# Substitutions in a minibinder against an N-acyl homoserine lactonase family protein

The target was an N-acyl homoserine lactonase family protein from Pseudomonadota.

Target sequence: MPIDDLPCYEVFAVRYAWVDKQRGTNFVTCDHYDRSMPMDYFVWLIRNGEKLILVDTGFNEAAAHQRKRNFLRSPIDGLALLGVRPEQVTEVILTHLHYDHAGNIDLLPNARLHVQEKEMQYATGKYMKYHALCHAYTVEDVIDVLKGVYDDRVAFHDGDDTLYPGVELLLIGGHTMGLQAVRVHTRRGWVVLASDASHYYENMDQQSPFPIVFNVGDMLAGYEKLRRAAESTAHIVPGHDPEVMKRYPAWGAQDQGIVALHENPLPASPEKTHTP

Starting binder sequence: GGDFDDYLLENAEDNIEKLGDEDAKKVVEELMADDEGKKKLLHYLTQFNFLYMNGLMTKEEAEAFAEGVADGGEENDLKVKKVIQALTEVLYKN

A model of the two together, with the target as the first chain:
Amino acid sequence: MPIDDLPCYEVFAVRYAWVDKQRGTNFVTCDHYDRSMPMDYFVWLIRNGEKLILVDTGFNEAAAHQRKRNFLRSPIDGLALLGVRPEQVTEVILTHLHYDHAGNIDLLPNARLHVQEKEMQYATGKYMKYHALCHAYTVEDVIDVLKGVYDDRVAFHDGDDTLYPGVELLLIGGHTMGLQAVRVHTRRGWVVLASDASHYYENMDQQSPFPIVFNVGDMLAGYEKLRRAAESTAHIVPGHDPEVMKRYPAWGAQDQGIVALHENPLPASPEKTHTP
Amino acid sequence: GGDFDDYLLENAEDNIEKLGDEDAKKVVEELMADDEGKKKLLHYLTQFNFLYMNGLMTKEEAEAFAEGVADGGEENDLKVKKVIQALTEVLYKN
């Protein structure tokens, strides 16, 4: 019953890239290790009237080429399909500073960047000398955030916080030291954008972490925190799962790569339930 | 990472290069040239890397892990075992 006083937001997932992967690299242990299990790359837009909040910034075409990702479009061009110009974006939530989340902040000249203090500490701290922990960062993206700190463009958060009524930041950690999820009030209740707190539905549903992790305990505890924060398990949206594009109604043309997360998921098909 | 798979493969190649084991280097190249071999290598590197990085595996356990990889007895199993053995030698040297 949406009778509370909280604003209801539209929430969109904008798919901008993908890569083929195998199941055996998405979990520490699994069956069917050689099955194809692609990864999608998203940014998210939270909208209510004139309020526009972008969650993550993706990567650009040069980074896609360097990292061998299938690039569909700039995430910024994806926002244009929603009628949003980059200069209109005044708030950006960075869930964490990996290359596929912080890669285009230079294209958002009017945005205040919301970052967990722990994430900046991590991305500039002693652990980045280890290739196992630094490989998903692009140092230039971290430098752009650092320049933003000196230009008074960064708002640091230290734990859970409320950005606006109906938009909340949740410190999760796990995947990185300061990864944050975003909790958004919508017409269907509280939707949680998990980002890399859970790459796939299966990671959180089976409590089976993605193998790139800073703190396994925090990641596992993070799955429970996501469940407590969301209206239901069906309201938690993973960061990289192609199932998101299948479960939610398309916005605009079917193949534009945008789905409406504030709408109820599409009914499950019996035929679809046995073809993962 | 730019992708986790590339990290796993690059890390394995770099460590084998440090070891100077030309036989292991050749085996990695053979696995990488075979689609099924590459998938198998990545699967076991995912597990091995996780256990090693989290301090969950002693040297003796890493040696047992390599033996377990070869339980199937297939050519690619034996090649992946050789790669894991080389990584164990490098990573547990110090």

All structures and outcomes reflect a computed view of the interface, not laboratory measurements.

1. Y7->Q came out far behind the starting design in the prediction. In binder helix 1, Y7 had rested against target H131, A132 and H135, whereas the variant could not be placed reliably. Glutamine probably could not replace the broad aromatic surface. The starting design remained the current lead.

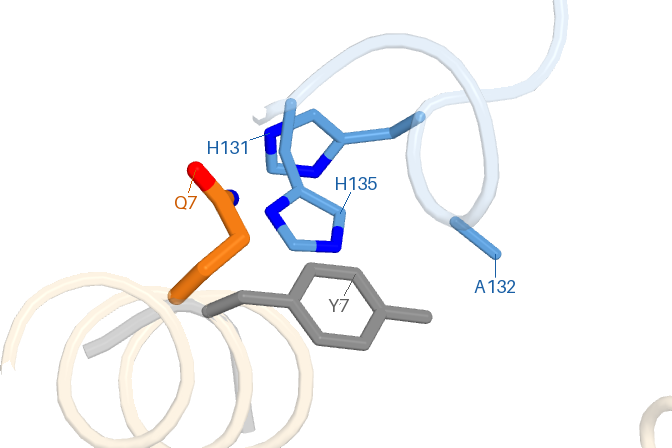
Y7->Q overlaid on the earlier pose, with the old side chain gray, the new one orange and target H131, A132 and H135 blue. The close-ups each come from a single predicted structure, whose polar contacts are dashed; the discussion ignores those that don't recur across predictions.

2. L42->N fell behind the current lead. L42, in binder helix 3, had only grazed target Q22 and T25, yet the modelled pose became uncertain. Such light contacts explain little, although leucine may have supported the binder's own fold.

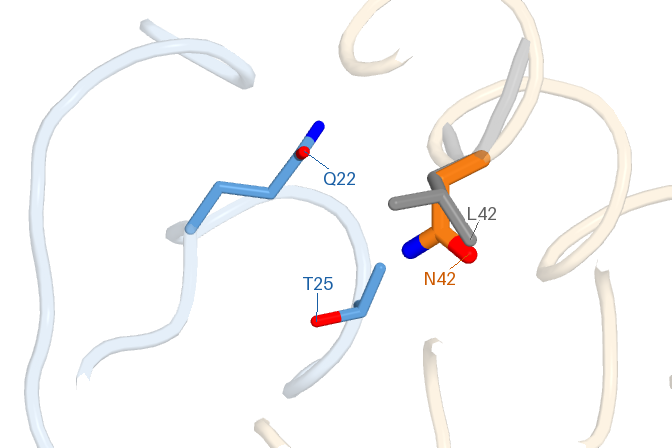
L42->N overlaid on the earlier pose, near target Q22 and T25.

3. With H43->L, the design came out far behind. The helix 3 histidine had lain against target Y33, and leucine left no dependable pose, suggesting that hydrophobic bulk alone was insufficient there.

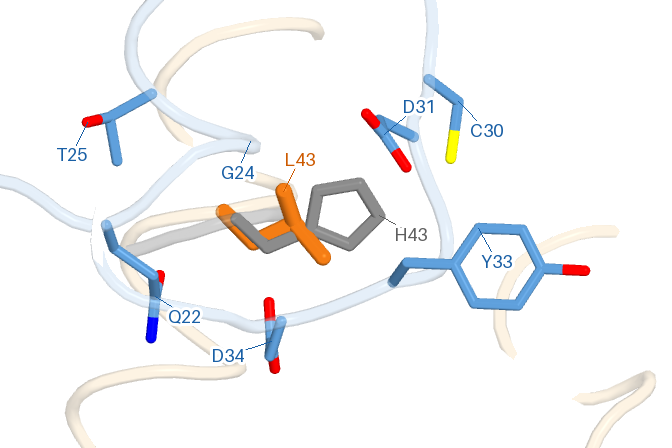
H43->L near target G24, Y33 and D34.

4. G1->S + A64->E finished about level with the current lead and was not kept. Binder residue 1 exchanged glancing contacts with target R67 and H135 for one with R69, while residue 64, in helix 4, made no lasting contact in either form. The salt bridge from binder D3 moved from target R69 to R67, apparently an even trade.

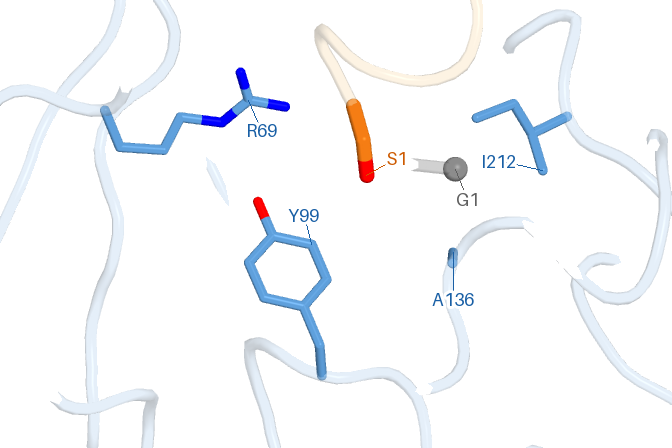
G1->S near target R69, with the old binder overlaid on the new pose.

5. The prediction put H43->N far behind. No reliable arrangement remained to compare with the histidine's contact with target Y33. Asparagine can form hydrogen bonds, but it lacks the ring that probably suited this aromatic neighbor.

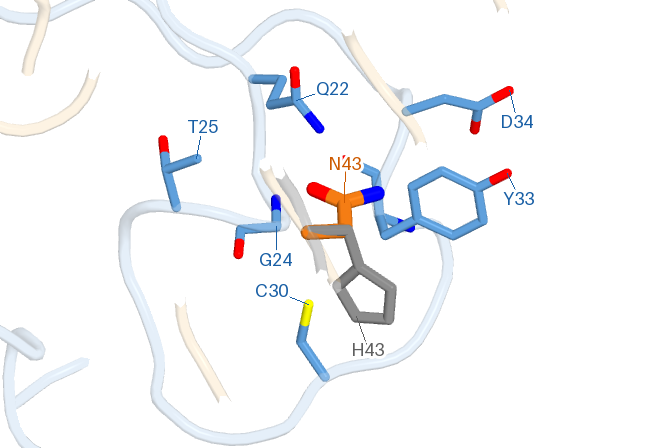
H43->N overlaid on the earlier pose, near target G24 and Y33.

6. G1->S + G2->D + Q47->M came out roughly even and was not carried forward. S1 made a backbone hydrogen bond to target H131, D2 hydrogen-bonded to target Q66 and R67, and binder D6 gained a salt bridge to target K68. In helix 3, M47 leaned on target T29 but gave up glutamine's hydrogen bond to the target V28 backbone. Gains and losses may have cancelled.

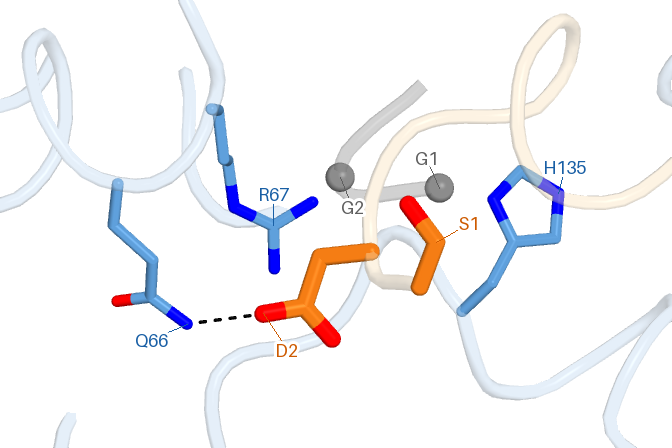
G1->S + G2->D near target Q66, R67 and H135, with the old binder overlaid on the new pose.

7. D5->E came out ahead in the prediction and became the current lead. This helix 1 residue kept its salt bridge to target K21 and its contact with target T25, and added a hydrogen bond to T25. Glutamate's extra methylene plausibly let the carboxylate reach both partners. Binder D3 also switched its salt bridge from target R69 to R67.

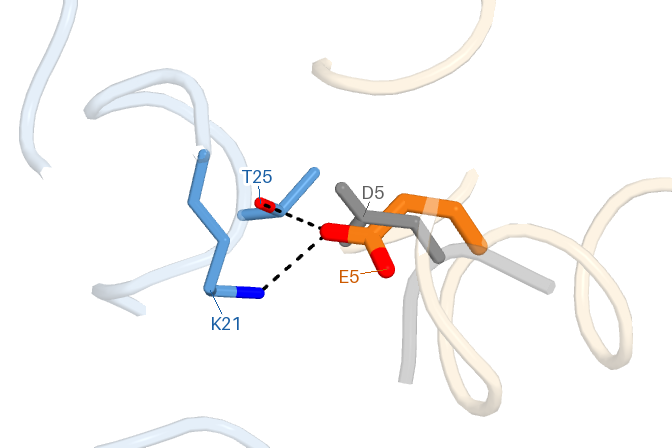
D5->E beside target K21 and T25.

8. Q47->M + F50->A ended behind the current lead. M47 again traded the hydrogen bond to target V28 for contact with T29. In helix 3, F50 had spanned target V28, V213 and V216, but alanine reached only V28. Binder N54 engaged target V216, while binder Y7 lost target H135 and binder E36 approached the similarly charged target D34. Reduced hydrophobic coverage was a plausible cause, though F50->A was never tested alone.

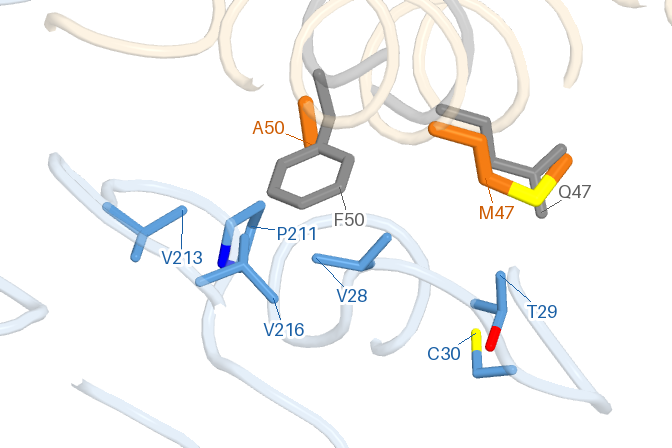
Q47->M + F50->A among target V28, T29, V213 and V216.

9. T46->L landed far behind in the prediction. The helix 3 threonine had fitted against target T25 and P211, and the variant had no trustworthy placement. The larger leucine may have crowded this site.

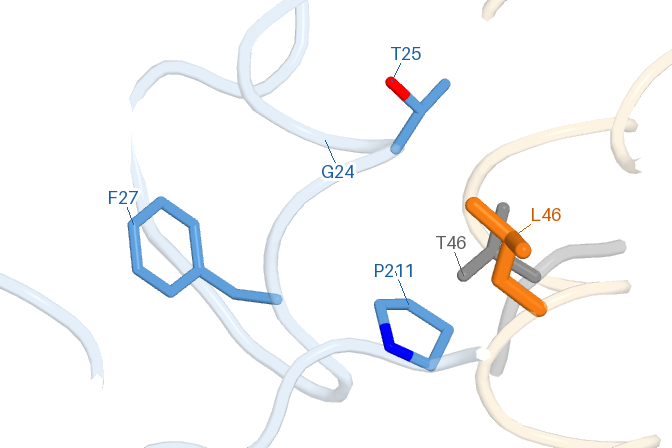
T46->L near target T25, F27 and P211.

10. After D6->F, the design came out behind. The helix 1 aspartate had brushed target K68, while phenylalanine found no consistent partner. The substitution may have removed a loose charge attraction and left a hydrophobic ring exposed.

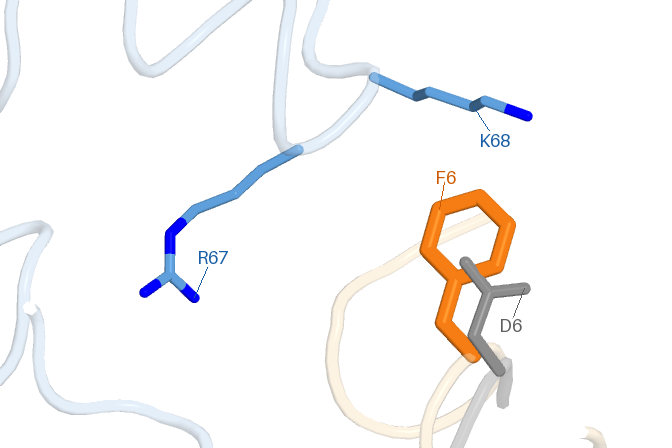
D6->F near target R67 and K68.

11. K39->S + H43->Q trailed far behind the current lead. In helix 3, K39 had made a backbone hydrogen bond to target Q22 and lain along Q22 and D34, while H43 had met target G24 and Y33. The pose became unreliable, and the two effects could not be separated.

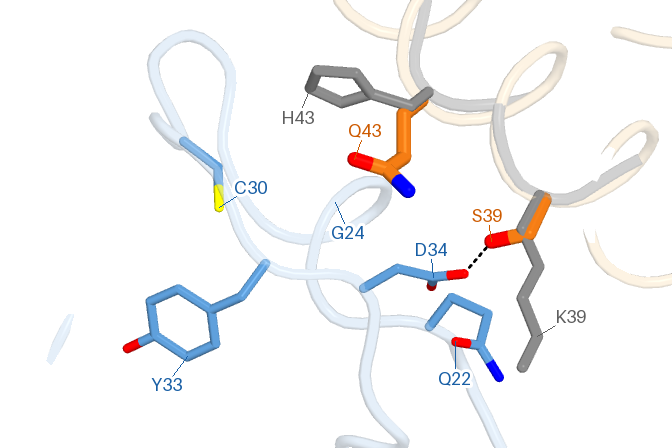
K39->S + H43->Q near target Q22, G24, Y33 and D34.

12. H43->V came out far behind, with no credible pose. Valine, being short and branched, probably could not cover target G24 and Y33 as the flat histidine ring had.

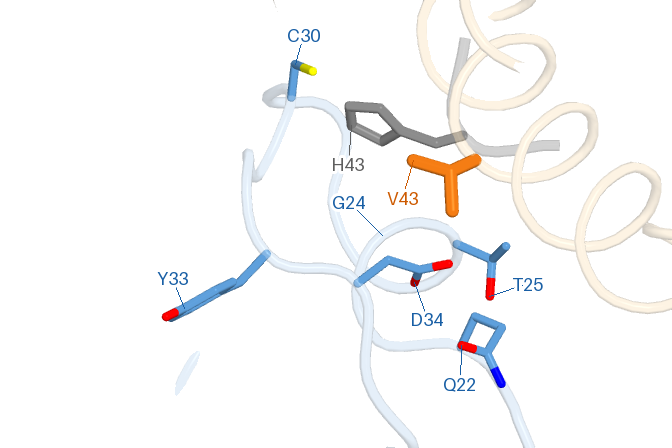
H43->V beside target G24 and Y33.

13. Y7->E dropped far behind in the prediction and left the binder's position unresolved. As with glutamine, a flexible polar side chain seemed a poor replacement for the ring against target H131, A132 and H135.

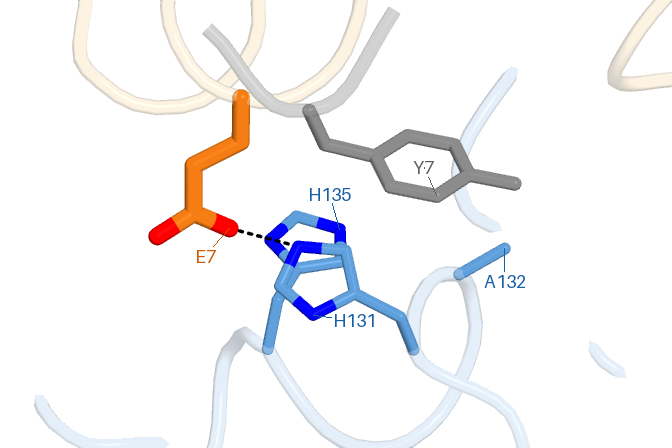
Y7->E facing target H131, A132 and H135.

14. K39->R + K40->V + F50->L finished far behind. Previously, K39 had contacted target Q22 and D34, K40 target Y33, and F50 target V28, V213 and V216. Altering these helix 3 positions together gave no dependable complex, and no single substitution could be blamed.

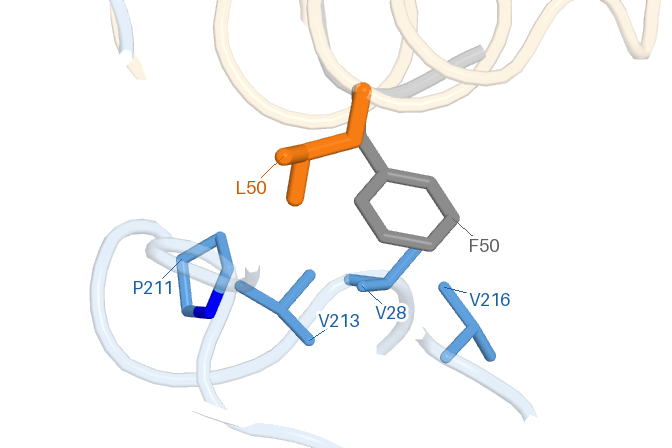
F50->L overlaid on the earlier pose, near target V28, V213 and V216.

15. The prediction placed D3->W + Y7->V + H43->W far behind, without a settled pose. The variant removed the charge that paired with target R67, the ring against target H131, A132 and H135, and the histidine against target G24 and Y33. Any of these losses, or tryptophan's bulk, could have contributed.

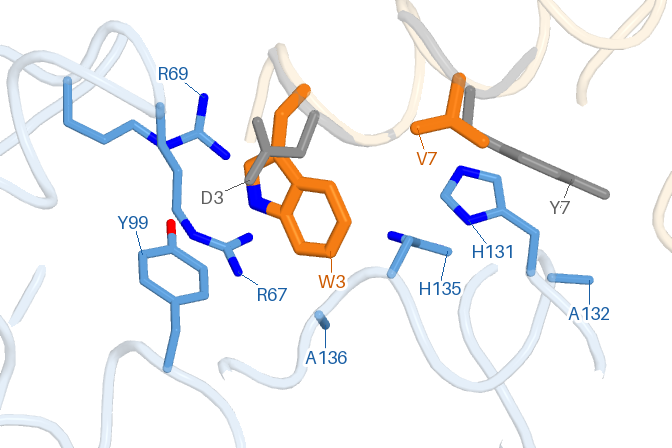
D3->W + Y7->V overlaid on the earlier pose, near target R67, H131 and H135.

16. L51->Y + N54->Q came out ahead, and both joined E5 in the current lead. In helix 3, L51 had lacked a stable target contact, but tyrosine reached target V28. N54 had only skimmed target V216, whereas glutamine settled against it and hydrogen-bonded to the target V213 backbone. The longer side chains appeared to extend the interface around binder F50, though neither was tested separately.

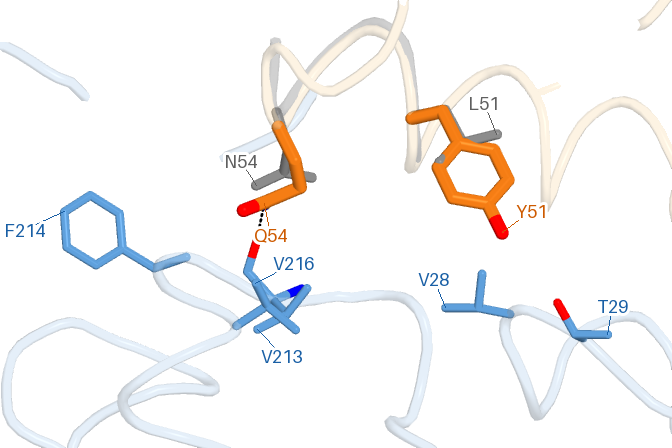
L51->Y + N54->Q near target V28, V213 and V216.

17. G1->S + D3->N + V27->A moved ahead in the prediction and became the current lead. N3 gave up aspartate's salt bridge to target R67 but stayed against that residue, hydrogen-bonding to its backbone and to target R69. Residue 1 still touched the target only lightly, and binder residue 27, in helix 2, had no persistent contact before or after. Binder G2 gained backbone hydrogen bonds to target R67 and H135, and binder H43 bonded to the target G24 backbone. A better-seated N-terminal loop may explain the gain, which belonged to the combination.

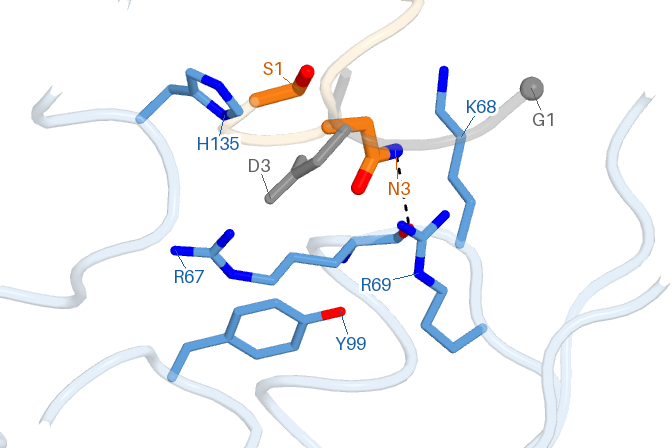
G1->S + D3->N near target R67, R69 and H135.

Variant 17 was the best overall and came out far ahead of the starting design in the prediction, with a confidently modelled interface. It carried G1->S + D3->N + D5->E + V27->A + L51->Y + N54->Q.

Final binder sequence: SGNFEDYLLENAEDNIEKLGDEDAKKAVEELMADDEGKKKLLHYLTQFNFYYMQGLMTKEEAEAFAEGVADGGEENDLKVKKVIQALTEVLYKN

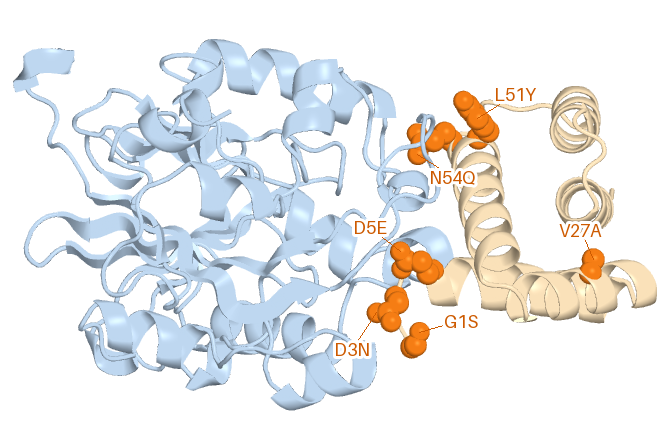
The final complex, with the target pale blue, the binder pale orange and side chains that differ from the start as orange spheres.

The predictions favored an interface carried by the binder's N-terminal loop, helix 1 and helix 3. In helix 1, they preferred tyrosine at 7 against target H131, A132 and H135, glutamate at 5 reaching target K21 and T25, and aspartate over phenylalanine at 6 near target K68. In helix 3, they preferred histidine at 43 against target G24 and Y33, compact threonine at 46 by target P211, and leucine over asparagine at 42.

Evidence from combined substitutions was less direct. It supported hydrogen-bonding amides at binder positions 3 and 54, aromatic rings at 50 and 51 over the target's valine patch, and lysines at 39 and 40. Binder F4 and M53 supplied hydrophobic contacts but were never varied. The predictions disfavored flexible polar residues at 7, leucine at 46, the combinations that shrank F50, and every variant that replaced H43.